Student: The target is a nitroreductase family deazaflavin-dependent oxidoreductase from Actinomycetota: MSRAPRLPPRWFIRLAWSTHRALYRLTRGRIGLWPPKKGRWGALRLTTTGRRSGQPRSVILAYFEDGPNLVLMAMNGWGEGEPAWWLNLQTHPEATAEIRGGSRRVRGRRAVPAERSLLWERWRAFDADLDAYAARRSTETAVVILEPQ

The starting design is an 84-residue minibinder: EEEEDEELSEEERRLLRRLVERFEREVLQQFPPDLQELVRAAFRKIIRKLIQAGYDEEEVERWAEKLRRMFRIMREELEEEEAQ

Backbone model:
Amino acid sequence: MSRAPRLPPRWFIRLAWSTHRALYRLTRGRIGLWPPKKGRWGALRLTTTGRRSGQPRSVILAYFEDGPNLVLMAMNGWGEGEPAWWLNLQTHPEATAEIRGGSRRVRGRRAVPAERSLLWERWRAFDADLDAYAARRSTETAVVILEPQ
Amino acid sequence: EEEEDEELSEEERRLLRRLVERFEREVLQQFPPDLQELVRAAFRKIIRKLIQAGYDEEEVERWAEKLRRMFRIMREELEEEEAQ
């Protein structure tokens, strides 16, 4: 039986996320994004179209690469519910991904089951607690693929 | 001295100081000087809030290590960019 590590409260997750975003903004992008490397997630900035407002919405997310594709988890800080960026992509799948070295246009989609299984295994290699955190959510955590346009 | 520090116990203040000093030695010194205060403040704020929320020392240390790793990545990427 795997031990489930205690999650920080939602306010702490929001604090960490907003601090990361602020560092990126205040340093004019000098820090805050980085590429994935062996054993290490990357950080990208995703800009989606707000599904209700139509306005651009940006968030910094962990990612890795699968060939030309960028791979995300719709984990919502391991809280319940779907993150807004994923809901936005399901309505308006075209988005912009800023990575270290430049921006690219992408189209988001849900990984198909076999694809999800393989990518989840790769993500598990980065985070031994992945399954325990995902099990705290009442719905399946989506693996989201950003394909270059 | 920050007003929020007076809301922590002496033991909690010692923990916060120790973790910030370790961050300064192991990670912060290798950032460009113009970013050091911003980065220090970000680290300290996150750790202080975790302590204030009542997480025990082991849990706070675990999160401090995760933050040190993240900031090391940011520093290393910044150094690689500047070396080019």

How does it sit?

Tutor: Every structure and binding outcome here comes from prediction, with nothing measured. The binder mainly uses its third and fourth helices. On the third, L38, A42, I46, K49 and L50 cover a hydrophobic stripe of target W11, F12, L15, T19, L23 and L26. On the fourth, M70, I73 and M74 gather around target W34, while glutamates pair with target K37, R40 and R100. Between the helices, binder Y55 hydrogen-bonds to the backbone of target L7.

Student: The best design so far serves as the template. What comes of the first round, W to M at position 63 and R to E at position 69?

Tutor: Predicted binding is about the same, so the template stays. Methionine keeps tryptophan's contact with target P8 and adds P9 and F12, while binder position 69 loses its faint touch on target G39 and R40. Gains and losses elsewhere may cancel out.

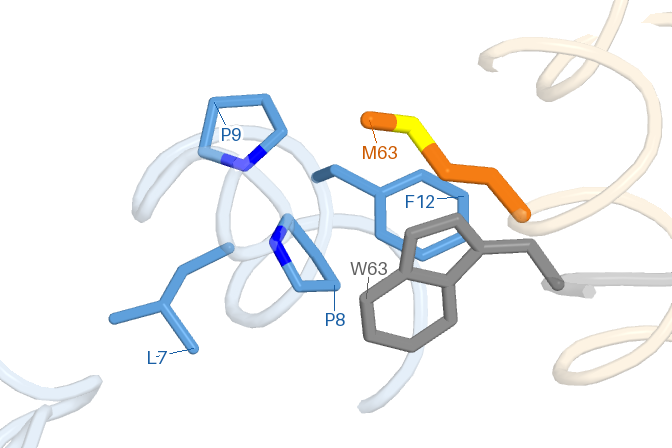
W to M at position 63, old side chain gray and new orange, with target L7, P8, P9 and F12 in blue. Dashes in these pictures mark polar contacts in a single prediction; a bond that most other predictions lack is treated as absent in the text.

Student: And Y to F at position 55 with M to F at position 70?

Tutor: Predicted affinity falls. The tyrosine lies against target R6 and P9 and the methionine against target W34, but the variant cannot be placed reliably. Either substitution could be responsible.

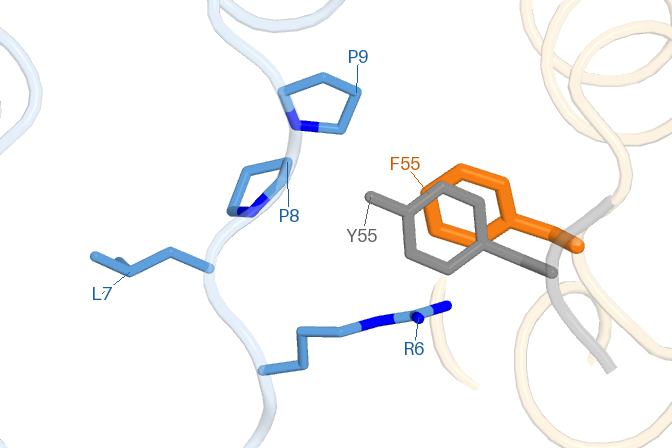
Y to F at position 55, beside target R6, L7, P8 and P9.

Student: What about L to F at position 50?

Tutor: It is a poorer predicted binder. Leucine rests on target F12, and a bulkier, rigid ring may not fit there, though the new arrangement is uncertain.

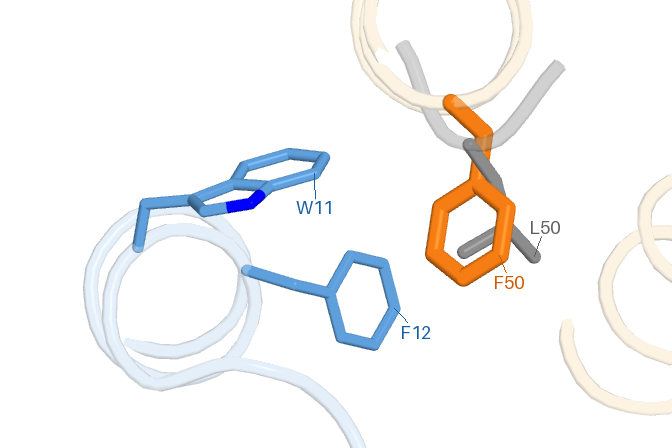
L to F at position 50, near target W11 and F12.

Student: D to N at position 34 with L to W at position 78?

Tutor: Predicted binding is weaker. The pair removes the charge that meets target R30 and enlarges the side chain against target I31. No dependable structure shows which matters.

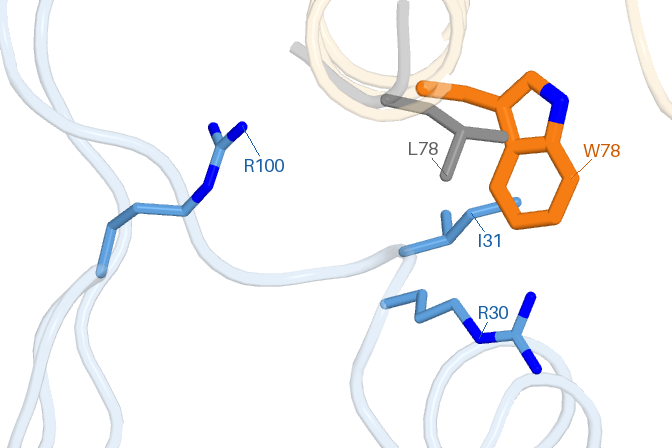
L to W at position 78, with target R30, I31 and R100.

Student: How about D to T at position 34 and R to K at position 69?

Tutor: Predicted affinity falls sharply. Threonine cannot keep the salt bridge to target R30, while lysine preserves the charge at a marginal contact. With the placement unresolved, the size of the drop is unexplained.

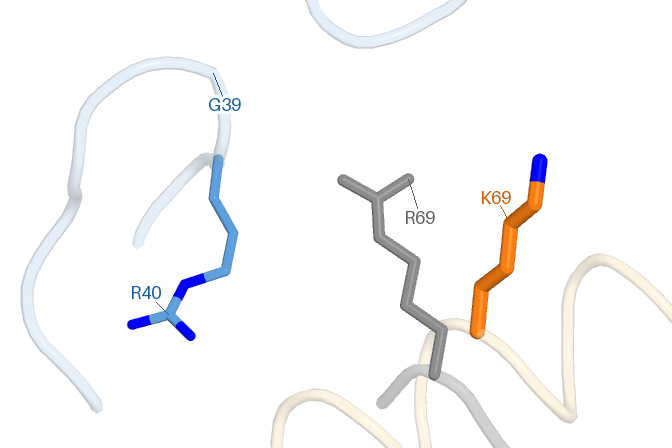
R to K at position 69, near target G39 and R40.

Student: F to I at position 71 and L to P at position 78?

Tutor: This is a poorer predicted binder. The original residues touch target L23 and I31, respectively, and the new contacts are uncertain. Proline may disturb the fourth helix, but its effect is not isolated.

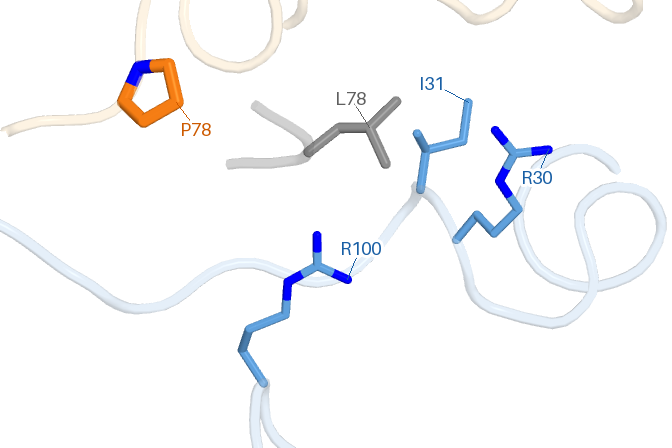
L to P at position 78, overlaid on the template's pose, with target R30, I31 and R100.

Student: What follows from K to M at position 49 with I to V at position 73?

Tutor: Weaker predicted binding, with no clear docking. Lysine lies along target W11 and L15, and isoleucine against target W34 and R40. The lost charge or the shorter side chain could each contribute.

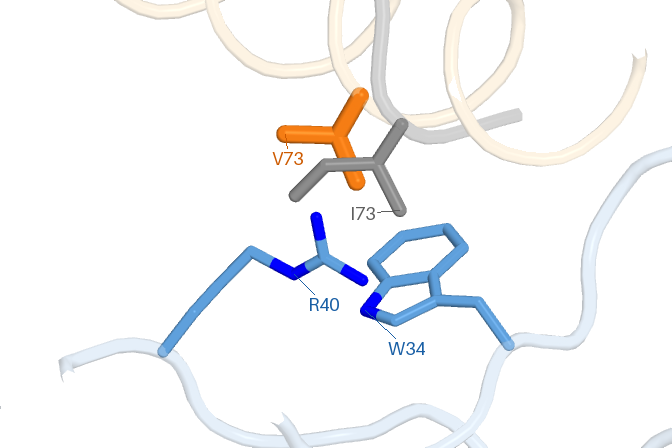
I to V at position 73, beside target W34 and R40.

Student: And R to A at position 69 alone?

Tutor: Predicted affinity is essentially unchanged, and the starting design remains the template. Arginine only grazes target G39 and R40, and alanine makes no lasting contact, so the long side chain seems dispensable.

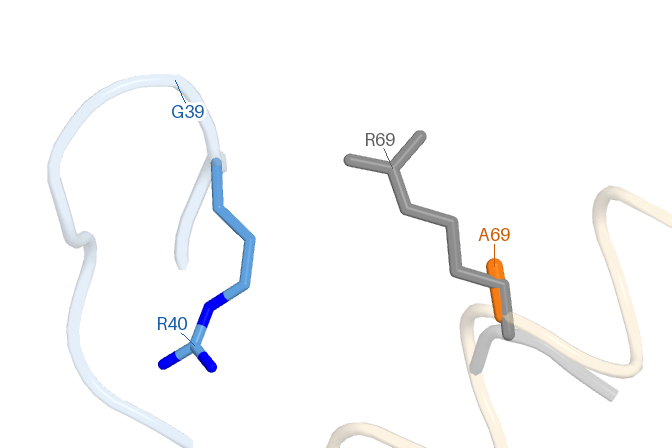
R to A at position 69, near target G39 and R40.

Student: R to Y at position 62 with M to Y at position 70?

Tutor: Predicted affinity rises, and this becomes the template. Binder Y70 trades methionine's contact with target W34 for packing and a hydrogen bond with target H20, a suitable partner for a ring bearing a hydroxyl. Binder Y62 gives up target P5 and the D129 salt bridge, just brushing target R6. That suggests position 70 supplies the gain, though the two change together.

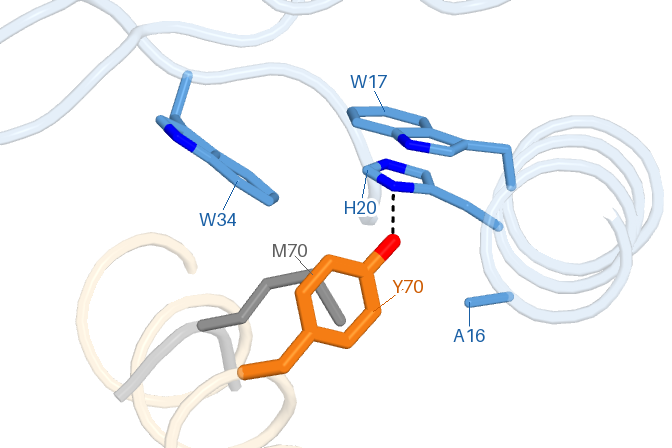
M to Y at position 70, with target A16, W17, H20 and W34.

Student: What about I to M at position 46 and Y to M at position 70?

Tutor: Predicted binding is weaker. Binder M46 keeps target F12 and L15 and swaps T19 for A16. Binder M70 loses the hydrogen bond and only skims target H20 and W34. This fits a useful role for tyrosine without proving it.

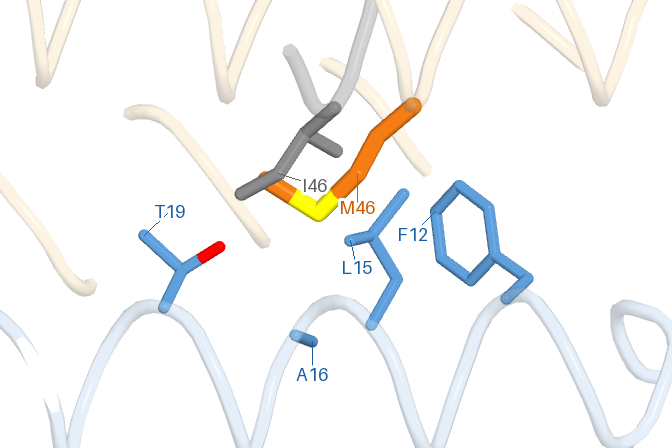
I to M at position 46, among target F12, L15, A16 and T19.

Student: M to F at position 74?

Tutor: That is a better predicted binder and the new template. Phenylalanine keeps methionine's contacts with target H20, L23 and W34 and adds I31 and G32, so the ring probably fills this largely hydrophobic patch more fully. Binder L35 and V39 also reach target L23, although binder D34 loses its salt bridge to target R30.

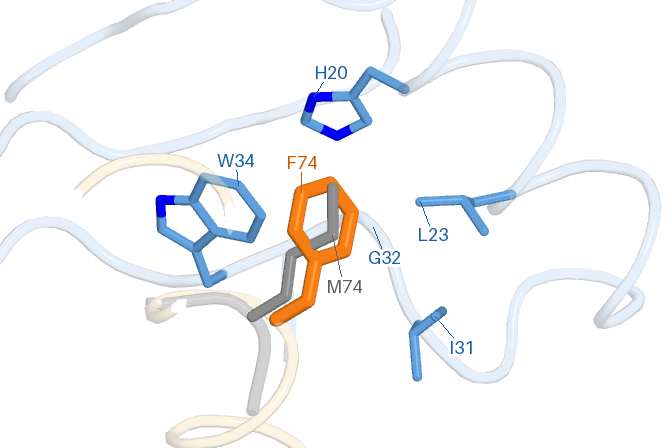
M to F at position 74, among target H20, L23, I31, G32 and W34.

Student: P to E at position 33 with K to R at position 49?

Tutor: Predicted binding is stronger, and both join the template. Binder position 33 has no persistent contact before or after. Arginine lets go of target L15 but stays on W11, where its flat, charged end may suit the aromatic ring. Elsewhere, binder K66 gains a salt bridge to target D127, and binder E80 loses one to target R100. Neither substitution can take sole credit.

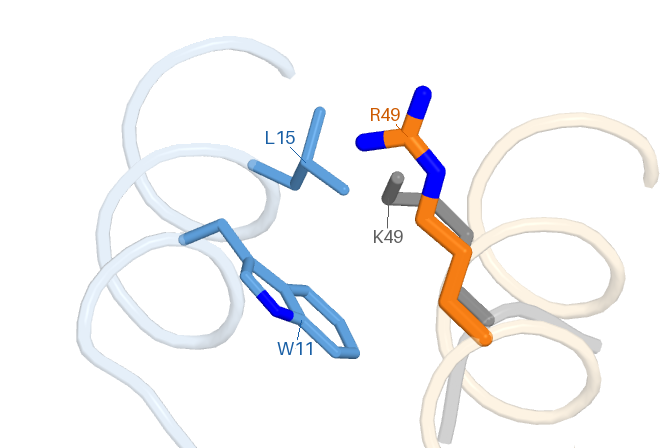
K to R at position 49, beside target W11 and L15.

Student: How does the round with V to I at position 39 and A to E at position 53 go?

Tutor: Predicted affinity falls steeply. Isoleucine touches target L23 as valine does. Glutamate reaches target W11 and hydrogen-bonds to it, unlike the template's alanine, but binder L50 and W63 lose target P8 and L7, respectively. The new contact may displace its neighbours.

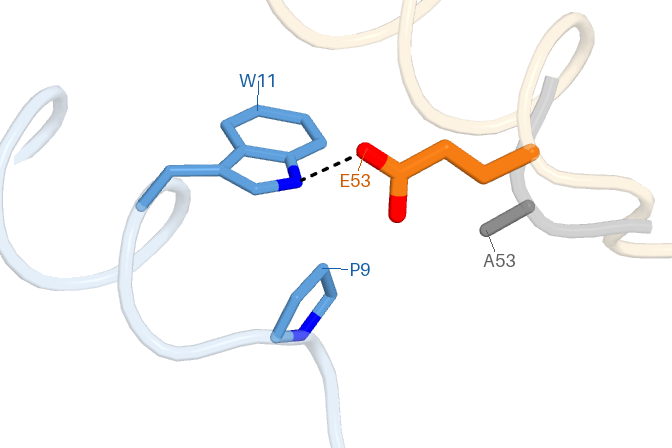
A to E at position 53, near target P9 and W11.

Student: F to I at position 31 and P to Q at position 32?

Tutor: The result is a far poorer predicted binder. In this binder loop, isoleucine loses phenylalanine's contact with target L23, and position 32 stays off the target. Binder Y70 also loses a hydrogen bond to the backbone of target A16. The ring, the rigid proline or both may help position the helices.

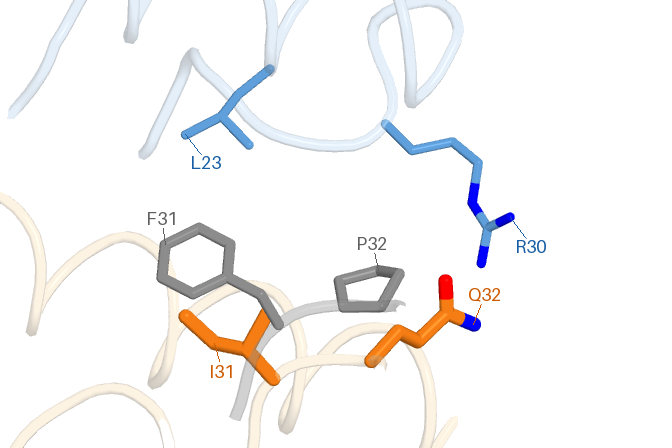
F to I at position 31 and P to Q at position 32, with target L23 and R30.

Student: E to G at position 7 with A to E at position 53?

Tutor: Predicted binding is much weaker. Binder position 7 engages nothing on the target either way. Binder E53 again bonds to target W11, and the same contacts with target L7 and P8 disappear. The repetition implicates E53, though glycine could also loosen the first helix.

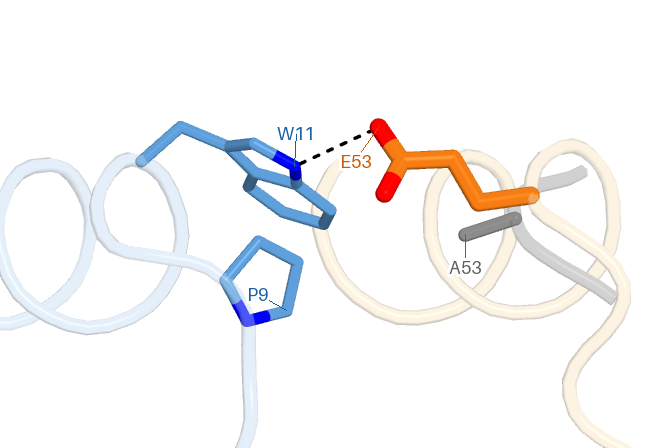
A to E at position 53, beside target P9 and W11.

Student: R to M at position 49 and E to W at position 80?

Tutor: Predicted affinity falls a long way. The pair removes the arginine on target W11 and the glutamate paired with target K37, and no trustworthy complex emerges to separate their effects.

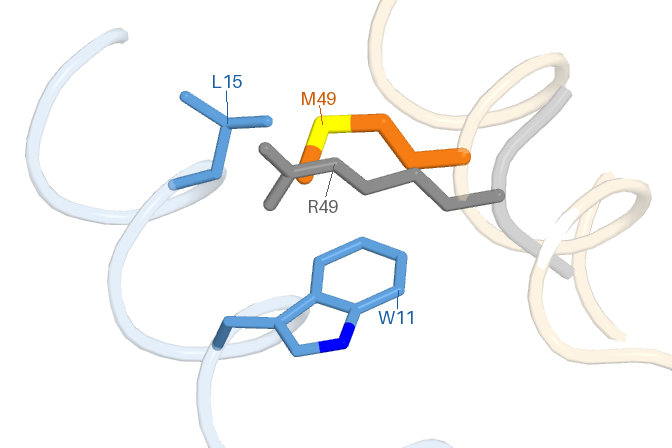
R to M at position 49, with target W11 and L15.

Student: And R to N at position 49 by itself?

Tutor: It is a much poorer predicted binder. Asparagine still touches target W11, but binder K66 loses its salt bridge to target D129 and binder W63 leaves target L7. Touching the ring seems insufficient, so arginine's length or charge probably matters.

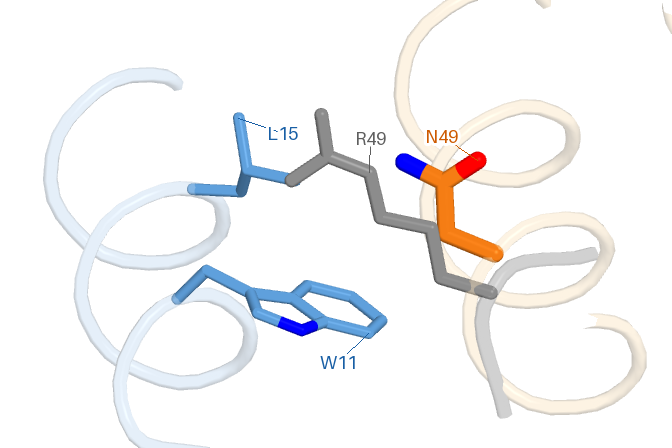
R to N at position 49, near target W11 and L15.

Student: Q to R at position 29?

Tutor: Predicted binding holds about level, and the template stays. Neither side chain, on the binder's second helix, makes steady contact with the target.

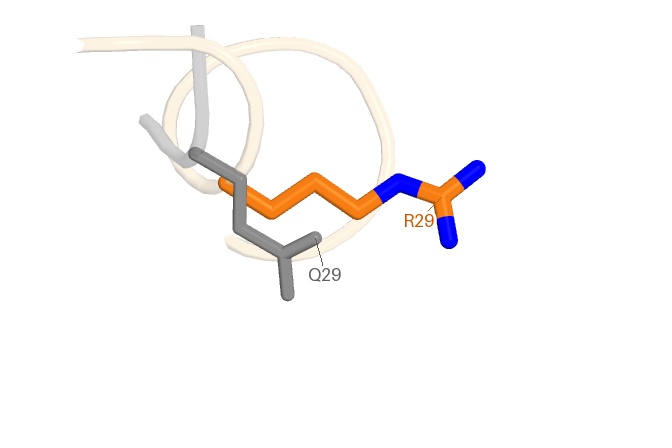
Q to R at position 29, with no target residue close enough to draw.

Student: I to Y at position 46 with L to Y at position 67?

Tutor: Predicted binding is far weaker. Both original residues press against target F12, and the isoleucine also meets target L15. Tyrosines may be too large or polar there, though the variant's placement is unreliable.

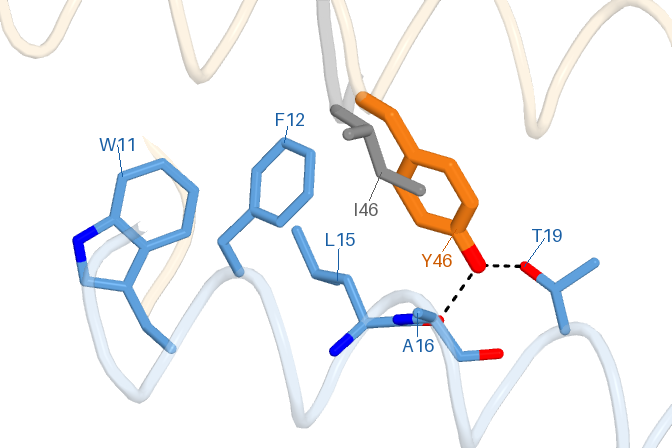
I to Y at position 46, among target W11, F12, L15, A16 and T19.

Student: Which design is best overall?

Tutor: The template from round twelve, a far better predicted binder than the start, with a confidently modelled interface. It carries P to E at position 33, K to R at position 49, R to Y at position 62, M to Y at position 70 and M to F at position 74.

Its sequence is: EEEEDEELSEEERRLLRRLVERFEREVLQQFPEDLQELVRAAFRKIIRRLIQAGYDEEEVEYWAEKLRRYFRIFREELEEEEAQ

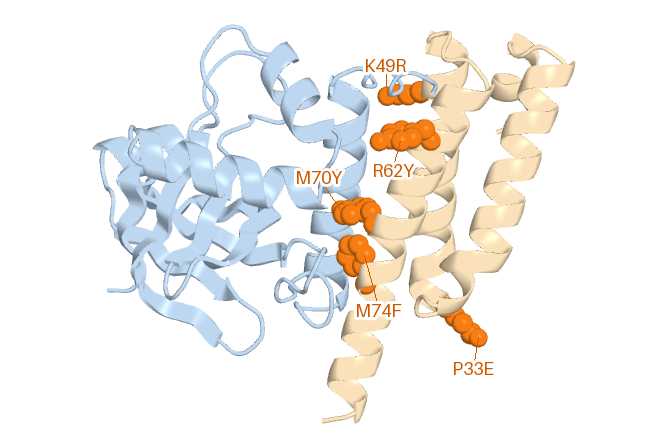
The whole final complex, target pale blue and binder pale orange, with side chains that differ from the start as orange spheres.

Student: So what does this target want from a binder?

Tutor: The predictions favor aliphatic side chains at binder positions 46, 50 and 67 around target W11, F12 and L15, with arginine at binder position 49 against W11. They favor phenylalanine at binder position 74, between target H20, L23 and W34, and probably tyrosine at 70, hydrogen-bonded to target H20. Binder F31, L35, L38 and V39 give target L23 a hydrophobic cover, while binder Y55 and W63 hold the backbone of target L7 and R6. Around this core, binder K66 meets target D127 and D129, and binder glutamates meet target R6, K37, R40 and R100.

The predictions disfavor phenylalanine at binder position 50 and asparagine at 49. Paired substitutions also argue, less directly, against glutamate at 53, tyrosines at 46 and 67, proline at 78 and altering the loop at 31 and 32. An added hydrogen bond is no guarantee of stronger predicted binding when nearby packing is lost.